# Fitting a nanobody to the helix, strand and loop of a DUF2922 protein

A phenylalanine in a target loop stood out at this site, an aromatic ring among mostly aliphatic and polar neighbours. The target was a DUF2922 domain-containing protein from Bacillaceae, possibly one domain of it, and the binder was a nanobody.

Target sequence: MKTLELIFLNEMGRQAKLVVDEPREDVTEAEITSAMDAIIASGVFTTNGGNYVTKHSAKVIERTETVFEMAE

Starting nanobody: QVQLVESGGGLVQAGGSLRLSCAASGSDSFLVIMGWYRQAPGKERELVAAILSERHVQYADSVKGRFTISRDNAKNTVYLQMNSLKPEDTAVYYCNFLAVGRDDGRVRPPDYWGKGTPVTVSS

Modelled complex:
């Protein structure tokens, strides 16, 4: 399972992130930059430290799990 | 490009429930924020709820605990479950998609709005 983390600075200068599950495999830096700019401009999401105002970074994280079922 | 179809509005008594849905077609965006707004007569349109994912939702204070936004990515559909409805919830409800795709080159993606579905809550 892959996730894309979009990391912003809020109005207090603190990091805050939005997480996108299962991002498109061929997503580009340009598309990510455009998405983060659109999120800032929209003002839809807010944090305890205010709205998102600055793009900080973005990263793709891949997580794999192996489950061991413990029957009773 | 993107066409939005809203449904689920109507007349309901206070304390009742409604579920709104809004399906989109024609989108190839990599990221979509789906939302519901409402506009009562004589008032400005206000955000009711928005969703990027199950982990990232936003609600207006006036609806927290009563309304739940959700999405079905396979159907490209956003839902608004409205419980414990009050007369002050009476409004036209609009769905909105903020979509980001590779194909238009814009710094800011275009917004898409539905035509609205009226909700009336009687006392």
């Amino acid at each position: 399972m892959k996730t894309l983390e979009l990391i912003f600075l809020n109005e207090m200068g603190r990091q805050a992130k939005l997480v996108v599950d299962e991002p498109r495999e061929d997503v580009t830096e340009a598309e990510i930059t455009s998405a983060m700019d659109a999120i800032i401009a929209s003002g839809v999401f807010t944090t305890n430290g205010g709205n998102y105002v600055t793009k900080h970074s973005a990263k793709v994280i891949e997580r794999t799990e192996t489950v061991f079922e413990m029957a009773e | 490009q993107v066409q939005l179809v809203e449904s689920g509005g109507g007349l309901v008594q206070a304390g009742g429930s409604l579920r709104l849905s809004c399906a989109a077609s024609g989108s190839d965006s990599f990221l979509v924020i789906m939302g519901w707004y409402r506009q009562a007569p004589g008032k400005e349109r206000e955000l009711v709820a928005a969703i990027l994912s199950e982990r990232h939702v936003q609600y207006a204070d006036s609806v927290k605990g009563r309304f739940t936004i959700s999405r079905d990515n396979a159907k490209n559909t956003v839902y608004l479950q409205m419980n414990s409805l009050k007369p002050e919830d009476t409004a036209v409800y609009y769905c909105n998609f903020l979509a980001v795709g590779r194909d238009d080159g814009r710094v800011r993606p275009p917004d898409y709005w539905g035509k609205g579905t009226p909700v009336t809550v009687s006392s």

Nothing here was measured: the structures were predicted, and every statement about binding was inferred from them. Numbering runs sequentially along each chain, without an antibody scheme. All substitutions were in the nanobody, and each variant was built on and compared with the baseline, the best design up to that point.

## CDR2 and the target's strand

The first variant was L52Y+R55E+R106L. In CDR2, L52 had packed against the target's L18 and F45, while R55 lay on target V19 and formed a salt bridge with D21. R106, in CDR3, had a backbone hydrogen bond to target S34. Computed binding went down sharply, and the model could not place the nanobody reliably. Glutamate facing D21 would turn attraction into repulsion, and tyrosine may have crowded the leucine's space, but their effects could not be separated.

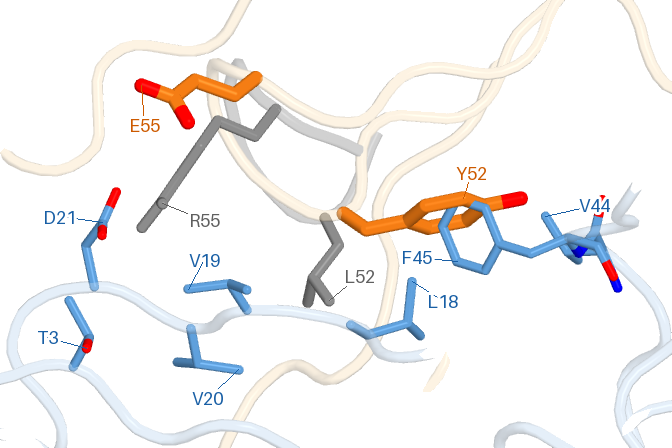
L52Y and R55E near target L18, V19, D21 and F45, with the variant laid onto the earlier pose (old side chains gray, new ones orange, target residues blue). These views use one predicted model apiece and draw its polar contacts as dashes; a bond that most other predictions lack is treated as absent in the text.

R55E+Q58H paired the same charge reversal with a change at Q58, which had rested on the target's V44 and F45 and hydrogen-bonded to the backbone of T46. By the model, this variant was less likely to bind. Its pose was uncertain too. Repulsion from D21 was again plausible, though histidine may also have fitted the loop poorly.

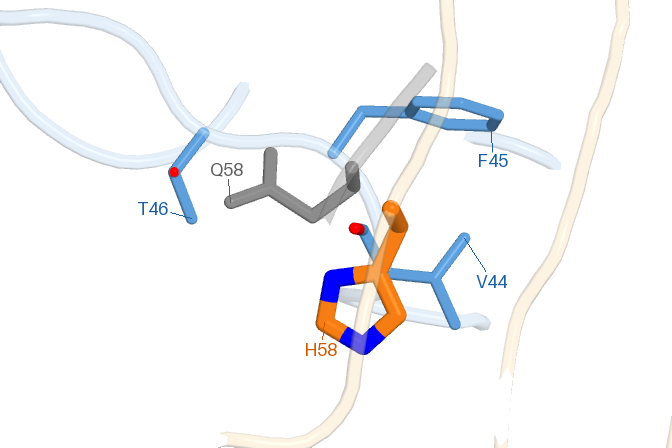
Q58H beside target V44, F45 and T46.

In L31Y+L52I, the CDR1 leucine had only grazed the target's L6, V20, A35 and I39, while L52 sat against target L18 and F45. Computed binding went down, and no dependable pose emerged. Isoleucine is as hydrophobic as leucine but branches closer to the backbone, and tyrosine is larger, so shape may have been the problem at either position.

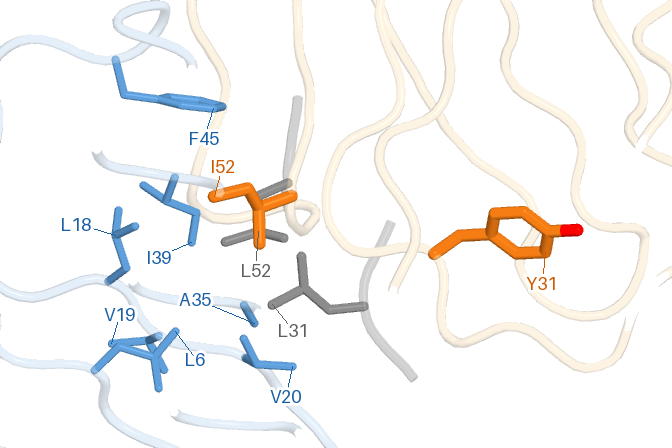
L31Y and L52I among target L6, L18, V20, A35, I39 and F45.

L52Y+S53D replaced that same CDR2 leucine and its neighbour, a serine hydrogen-bonded to the backbone of target V19. The model rated the pair less likely to bind and left its position unresolved. Besides the bulk of tyrosine, aspartate would bring a negative charge close to a hydrophobic strand carrying the acidic D21, which may have been costly.

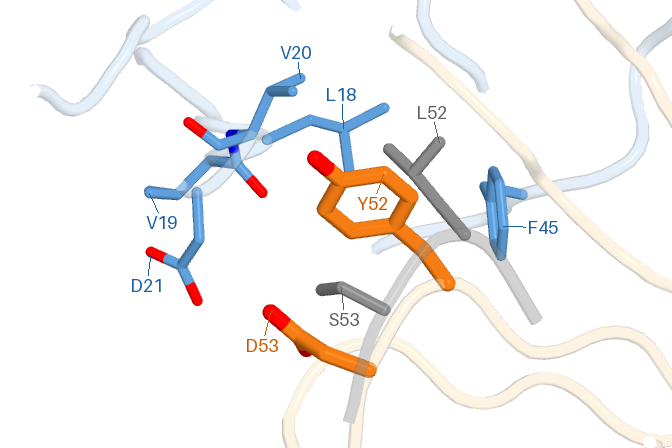
L52Y and S53D next to target L18, V19, V20, D21 and F45.

## Around the target's F45 loop

Q58E+V100H altered the glutamine that touched the target's V44, F45 and T46, along with a CDR3 valine packed on S34 and A35 of the target's helix. Computed binding went up, and this became the baseline. The pose shifted: E58 stayed on V44 and F45 without the T46 hydrogen bond, and H100 only brushed target A38. Binder D28 gained a salt bridge to target R24, while binder F30 left target L4 and E31 for V20 and P23. Neither new side chain added an obvious interaction, so the gain may have come from the repositioning.

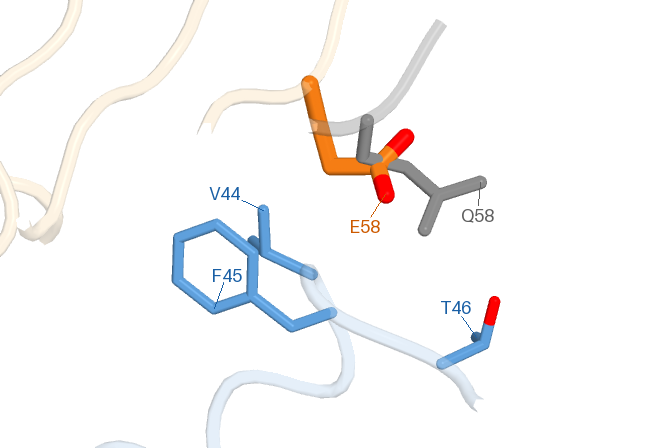
Q58E against target V44, F45 and T46.

Next came H56S+V57K+H100V. H56 had packed on the target's L18, V19 and F45 and hydrogen-bonded to the V19 backbone. V57 had lightly touched F45, and H100 had skimmed A38. The variant was much more likely to bind, by the model, and took over as baseline, keeping E58 and restoring the original V100.

S56 retained the V19 hydrogen bond and the L18 contact, K57 remained marginal, and V100 packed on target A35 and A38. The pose moved again, with F30 settling on target L4, E31 and I32 as its V20 and P23 contacts and the D28 salt bridge disappeared. A small serine may have let CDR2 fit the strand more comfortably, although no substitution was tested separately.

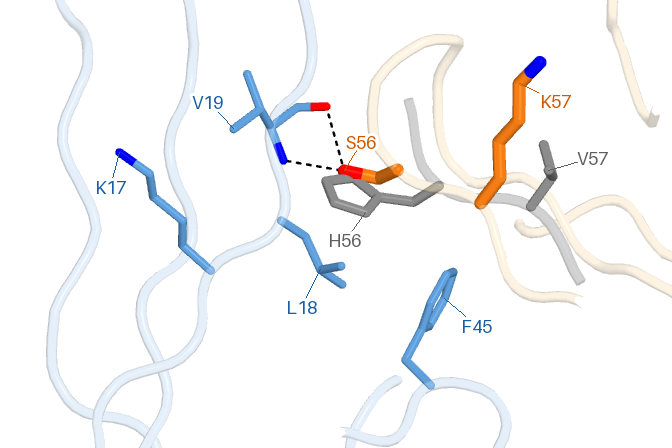
H56S and V57K near target K17, L18, V19 and F45.

## CDR1 and the target's helix

F30A+L31I changed a ring that covered the target's L4, V27, E31, I32 and A35, and a leucine now resting on target V20. Computed binding went down. A30 touched target R24 and V27, and I31 reached A35. Binder E58 gained a hydrogen bond to the T46 backbone, but L52 lost F45, S53 lost its packing on V20, and R102 lost its backbone hydrogen bond to S34. Isoleucine may have been the wrong shape to fill the vacated space.

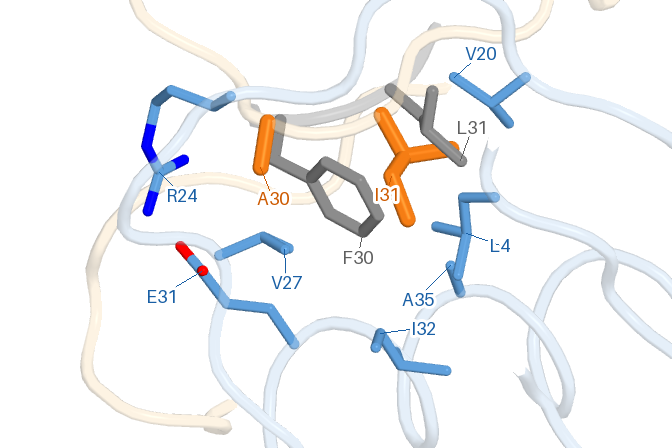
F30A and L31I with target L4, V20, R24, V27, E31, I32 and A35.

S29A+F30A removed the same ring and also trimmed S29, which had no consistent contact with the target. This variant was less likely to bind in the model. A29 scarcely reached target R24, and A30 packed only on E31. Apparently nothing took over the hydrophobic patch that the ring had covered.

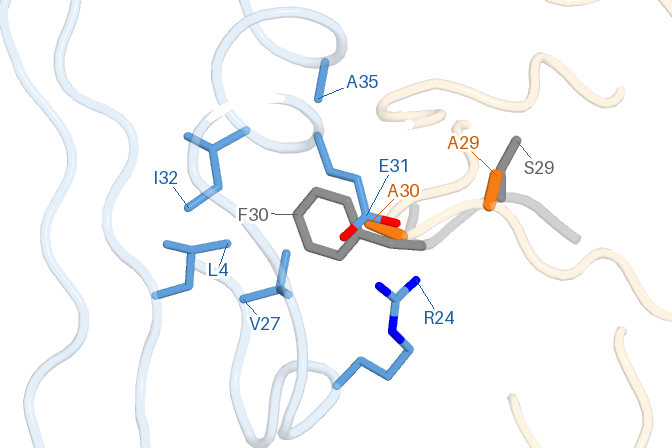
S29A and F30A near target L4, R24, V27, E31, I32 and A35.

F30A+I33V+P109T combined the ring's removal with changes to I33, which packed on target F45, and P109, which packed on target A38. Computed binding stayed about level, so the baseline was kept. A30 made only glancing contacts, but binder L31 moved onto target L4 and I32, V33 reached both I39 and F45, and T109 lay on S34. The salt bridge from D28 to target R24 returned, while L52 lost F45, V100 lost A38 and R102 lost its S34 bond. Gains and losses seem to have cancelled.

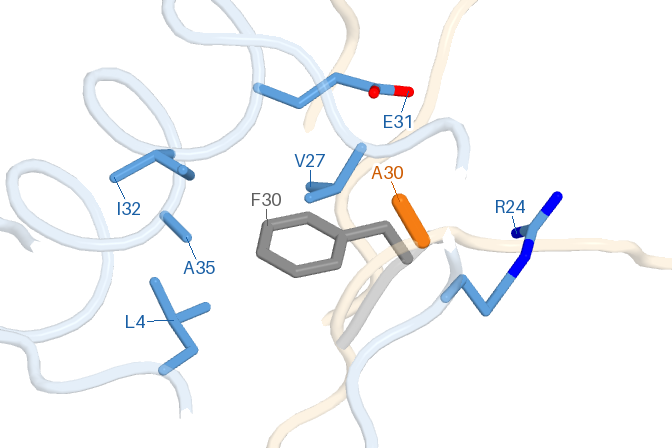
F30A with target L4, R24, V27, E31, I32 and A35.

F30A+I33V again took the ring off the patch around target L4 and I32 and shortened the side chain on F45, this time leaving P109 intact. Computed binding went up, making this the new baseline. A30 packed on target R24 and V27 and formed a backbone hydrogen bond with E31, while binder D28 and S29 gained backbone hydrogen bonds to R24. V33 touched target I39 and F45. Binder L31 left V20 and now packed on L4, V27, I32 and A35, much of the ring's former patch. L52 lost F45, and V100 lost A35.

The two smaller side chains probably let CDR1 reseat, with leucine standing in for phenylalanine. Since F30A had accompanied losses with other partners, the benefit seemed to depend on this context. The preceding variant differed only by P109T, so proline was preferred there, perhaps for its rigidity.

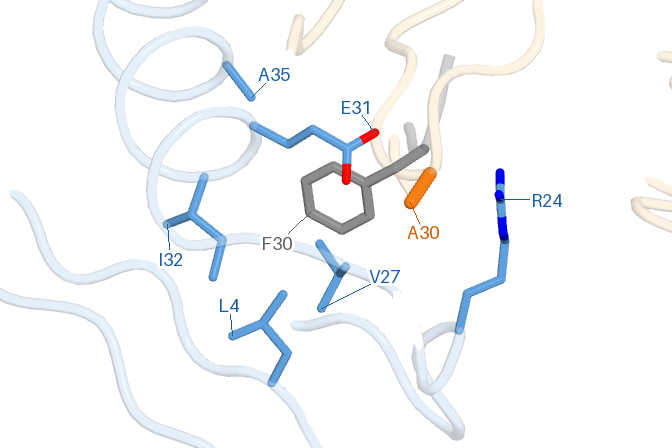
F30A beside target L4, R24, V27, E31, I32 and A35.

M34G+A99V changed a methionine with no steady target contact and a CDR3 alanine packed against the target's A38 and I39. The model found this far less likely to bind. Neither G34 nor V99 held a contact. Binder S29 and A30 lost their backbone hydrogen bonds, and A30 left target V27, although A50 picked up target V44 and V100 picked up E31 and A35. Valine may have been too large against the helix. This methionine also usually points into a nanobody's core, so glycine could have loosened the support for CDR1.

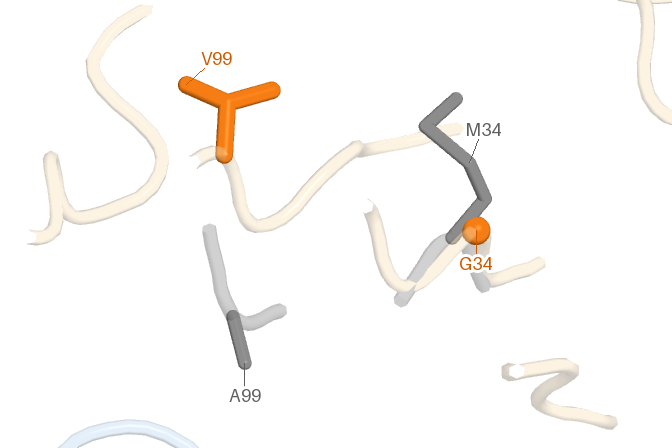
A99V and M34G, with the old binder laid onto the new pose and no target residue near enough to draw.

## The strand and helix together

S56L+R102N replaced the serine that touched target L18 and bonded to the V19 backbone, plus the arginine with a backbone hydrogen bond to target S34. Computed binding went down steeply, with no trustworthy pose. Leucine has no hydroxyl and takes more room, making position 56 a reasonable suspect, though R102N could have contributed.

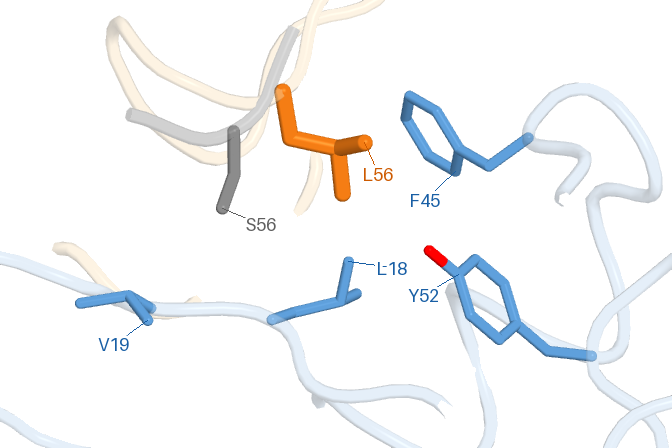
S56L near the target's L18, V19, F45 and Y52.

In L31R+R55K, the leucine had been lodged among the target's L4, V27, I32 and A35, and the arginine had lain on V19, paired with D21. The result was much less likely to bind, by the model, which could not settle on a placement. Arginine at 31 would put a charge into a hydrophobic patch. Lysine kept the charge at 55, but may not have reproduced arginine's reach and hydrogen bonding.

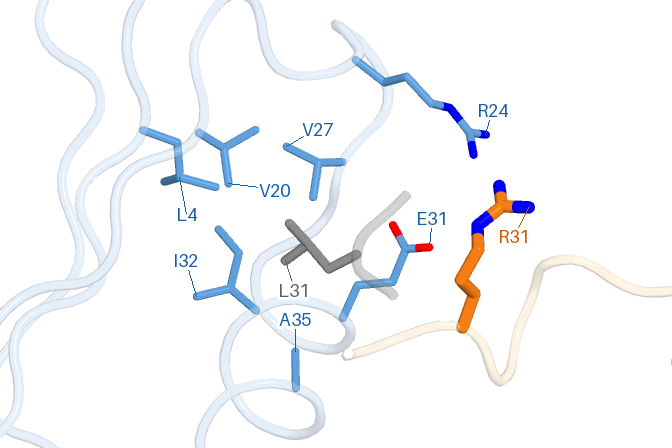
L31R among target L4, V20, V27, I32 and A35, with the variant laid onto the earlier pose.

R55A+S56Y+G105L altered both R55 and S56 where they met the target's L18, V19 and D21, along with a glycine that just brushed target S34. A large drop in computed binding followed, and the pose was unreliable. Alanine could not form the salt bridge, tyrosine may have crowded the strand, and leucine could have restricted a CDR3 turn.

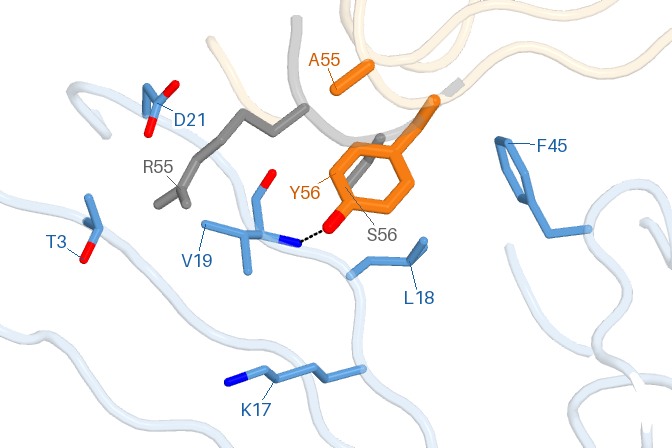
R55A and S56Y near target K17, L18, V19, D21 and F45.

A30F+S53T+V107I enlarged A30, which met the target's R24, V27 and E31; S53, which bonded to V19 and packed on V20; and V107, which lay across S34, D37 and A38. Computed binding went down by a wide margin. T53 kept the serine's contacts, but I107 had no stable partner. F30 reclaimed target L4 and I32, L31 moved from L4 back to V20, and D28 and S29 lost their bonds to R24. New packing by V100 and P109 on the helix did not compensate. The ring probably undid the reseating of CDR1, and isoleucine may have fitted the helix poorly.

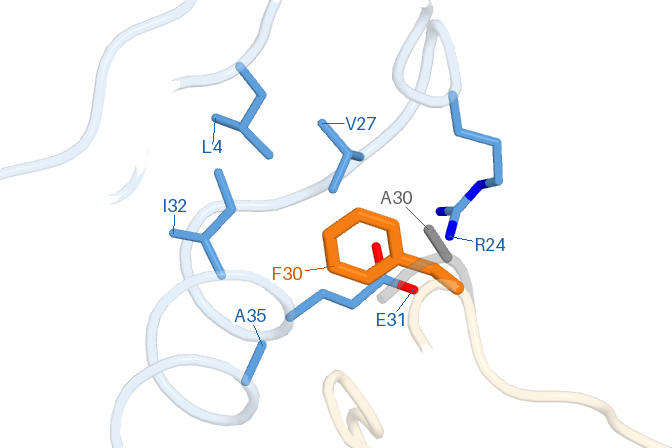
A30F against target L4, R24, V27, E31, I32 and A35.

L31N+S56M replaced the leucine on the target's L4, V27, I32 and A35 and the serine on its L18 and V19. By the model, binding became far less likely, and no pose was convincing. Asparagine would place a polar amide on a hydrophobic surface, while methionine, like leucine and tyrosine before it, may have been too big for position 56.

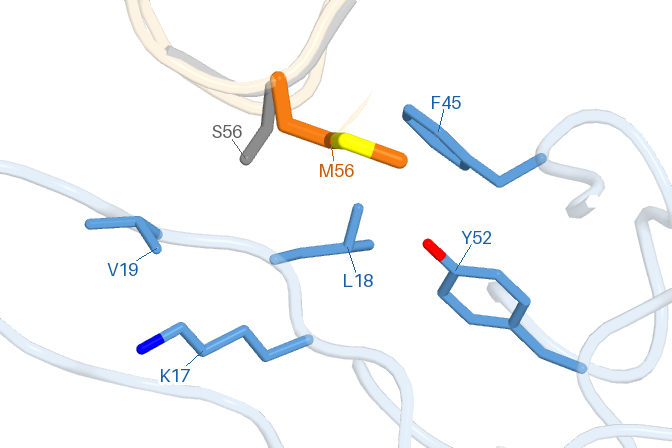
S56M near the target's K17, L18, V19, F45 and Y52, with the variant laid onto the earlier pose.

## What the target asked of a binder

The best design carried F30A+I33V+H56S+V57K+Q58E. It had a confidently predicted interface and was much more likely to bind, by the model, than the starting nanobody.

Final nanobody: QVQLVESGGGLVQAGGSLRLSCAASGSDSALVVMGWYRQAPGKERELVAAILSERSKEYADSVKGRFTISRDNAKNTVYLQMNSLKPEDTAVYYCNFLAVGRDDGRVRPPDYWGKGTPVTVSS

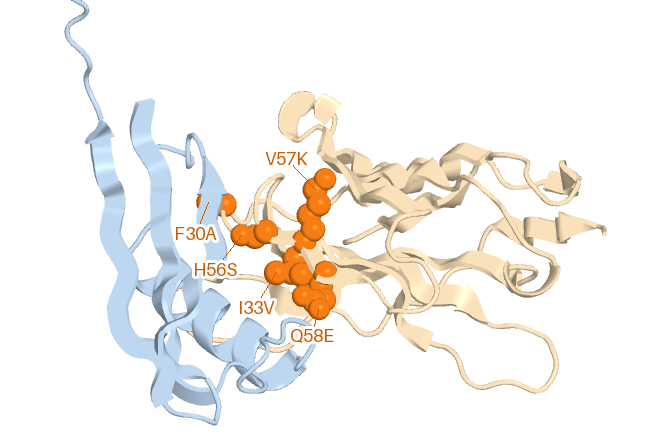
The final complex, with the target pale blue, the binder pale orange and side chains that differ from the start as orange spheres.

Along the target's strand, the predictions favored leucine at binder position 52 against L18 and V20, small serines at 53 and 56 bonding to the V19 backbone, and arginine at 55 opposite D21. In the target's loop, F45 was met by binder V33 and E58, and V44 by L47 and L98.

At the helix, they favored binder L31 in the patch formed by target L4, V27, I32 and A35. Alanine at 30, together with valine at 33, went with a CDR1 backbone bonded to target R24 and E31. In CDR3, compact A99 and V107 lay against the helix, R102 made a backbone bond to S34, and P109 was worth keeping.

The predictions argued against acidic residues near target D21, bulk at binder 52 or 56, polar or charged side chains at 31, enlarging 99 or 107, and glycine at 34. These warnings came from combined substitutions, often without a reliable pose, so each remains an inference.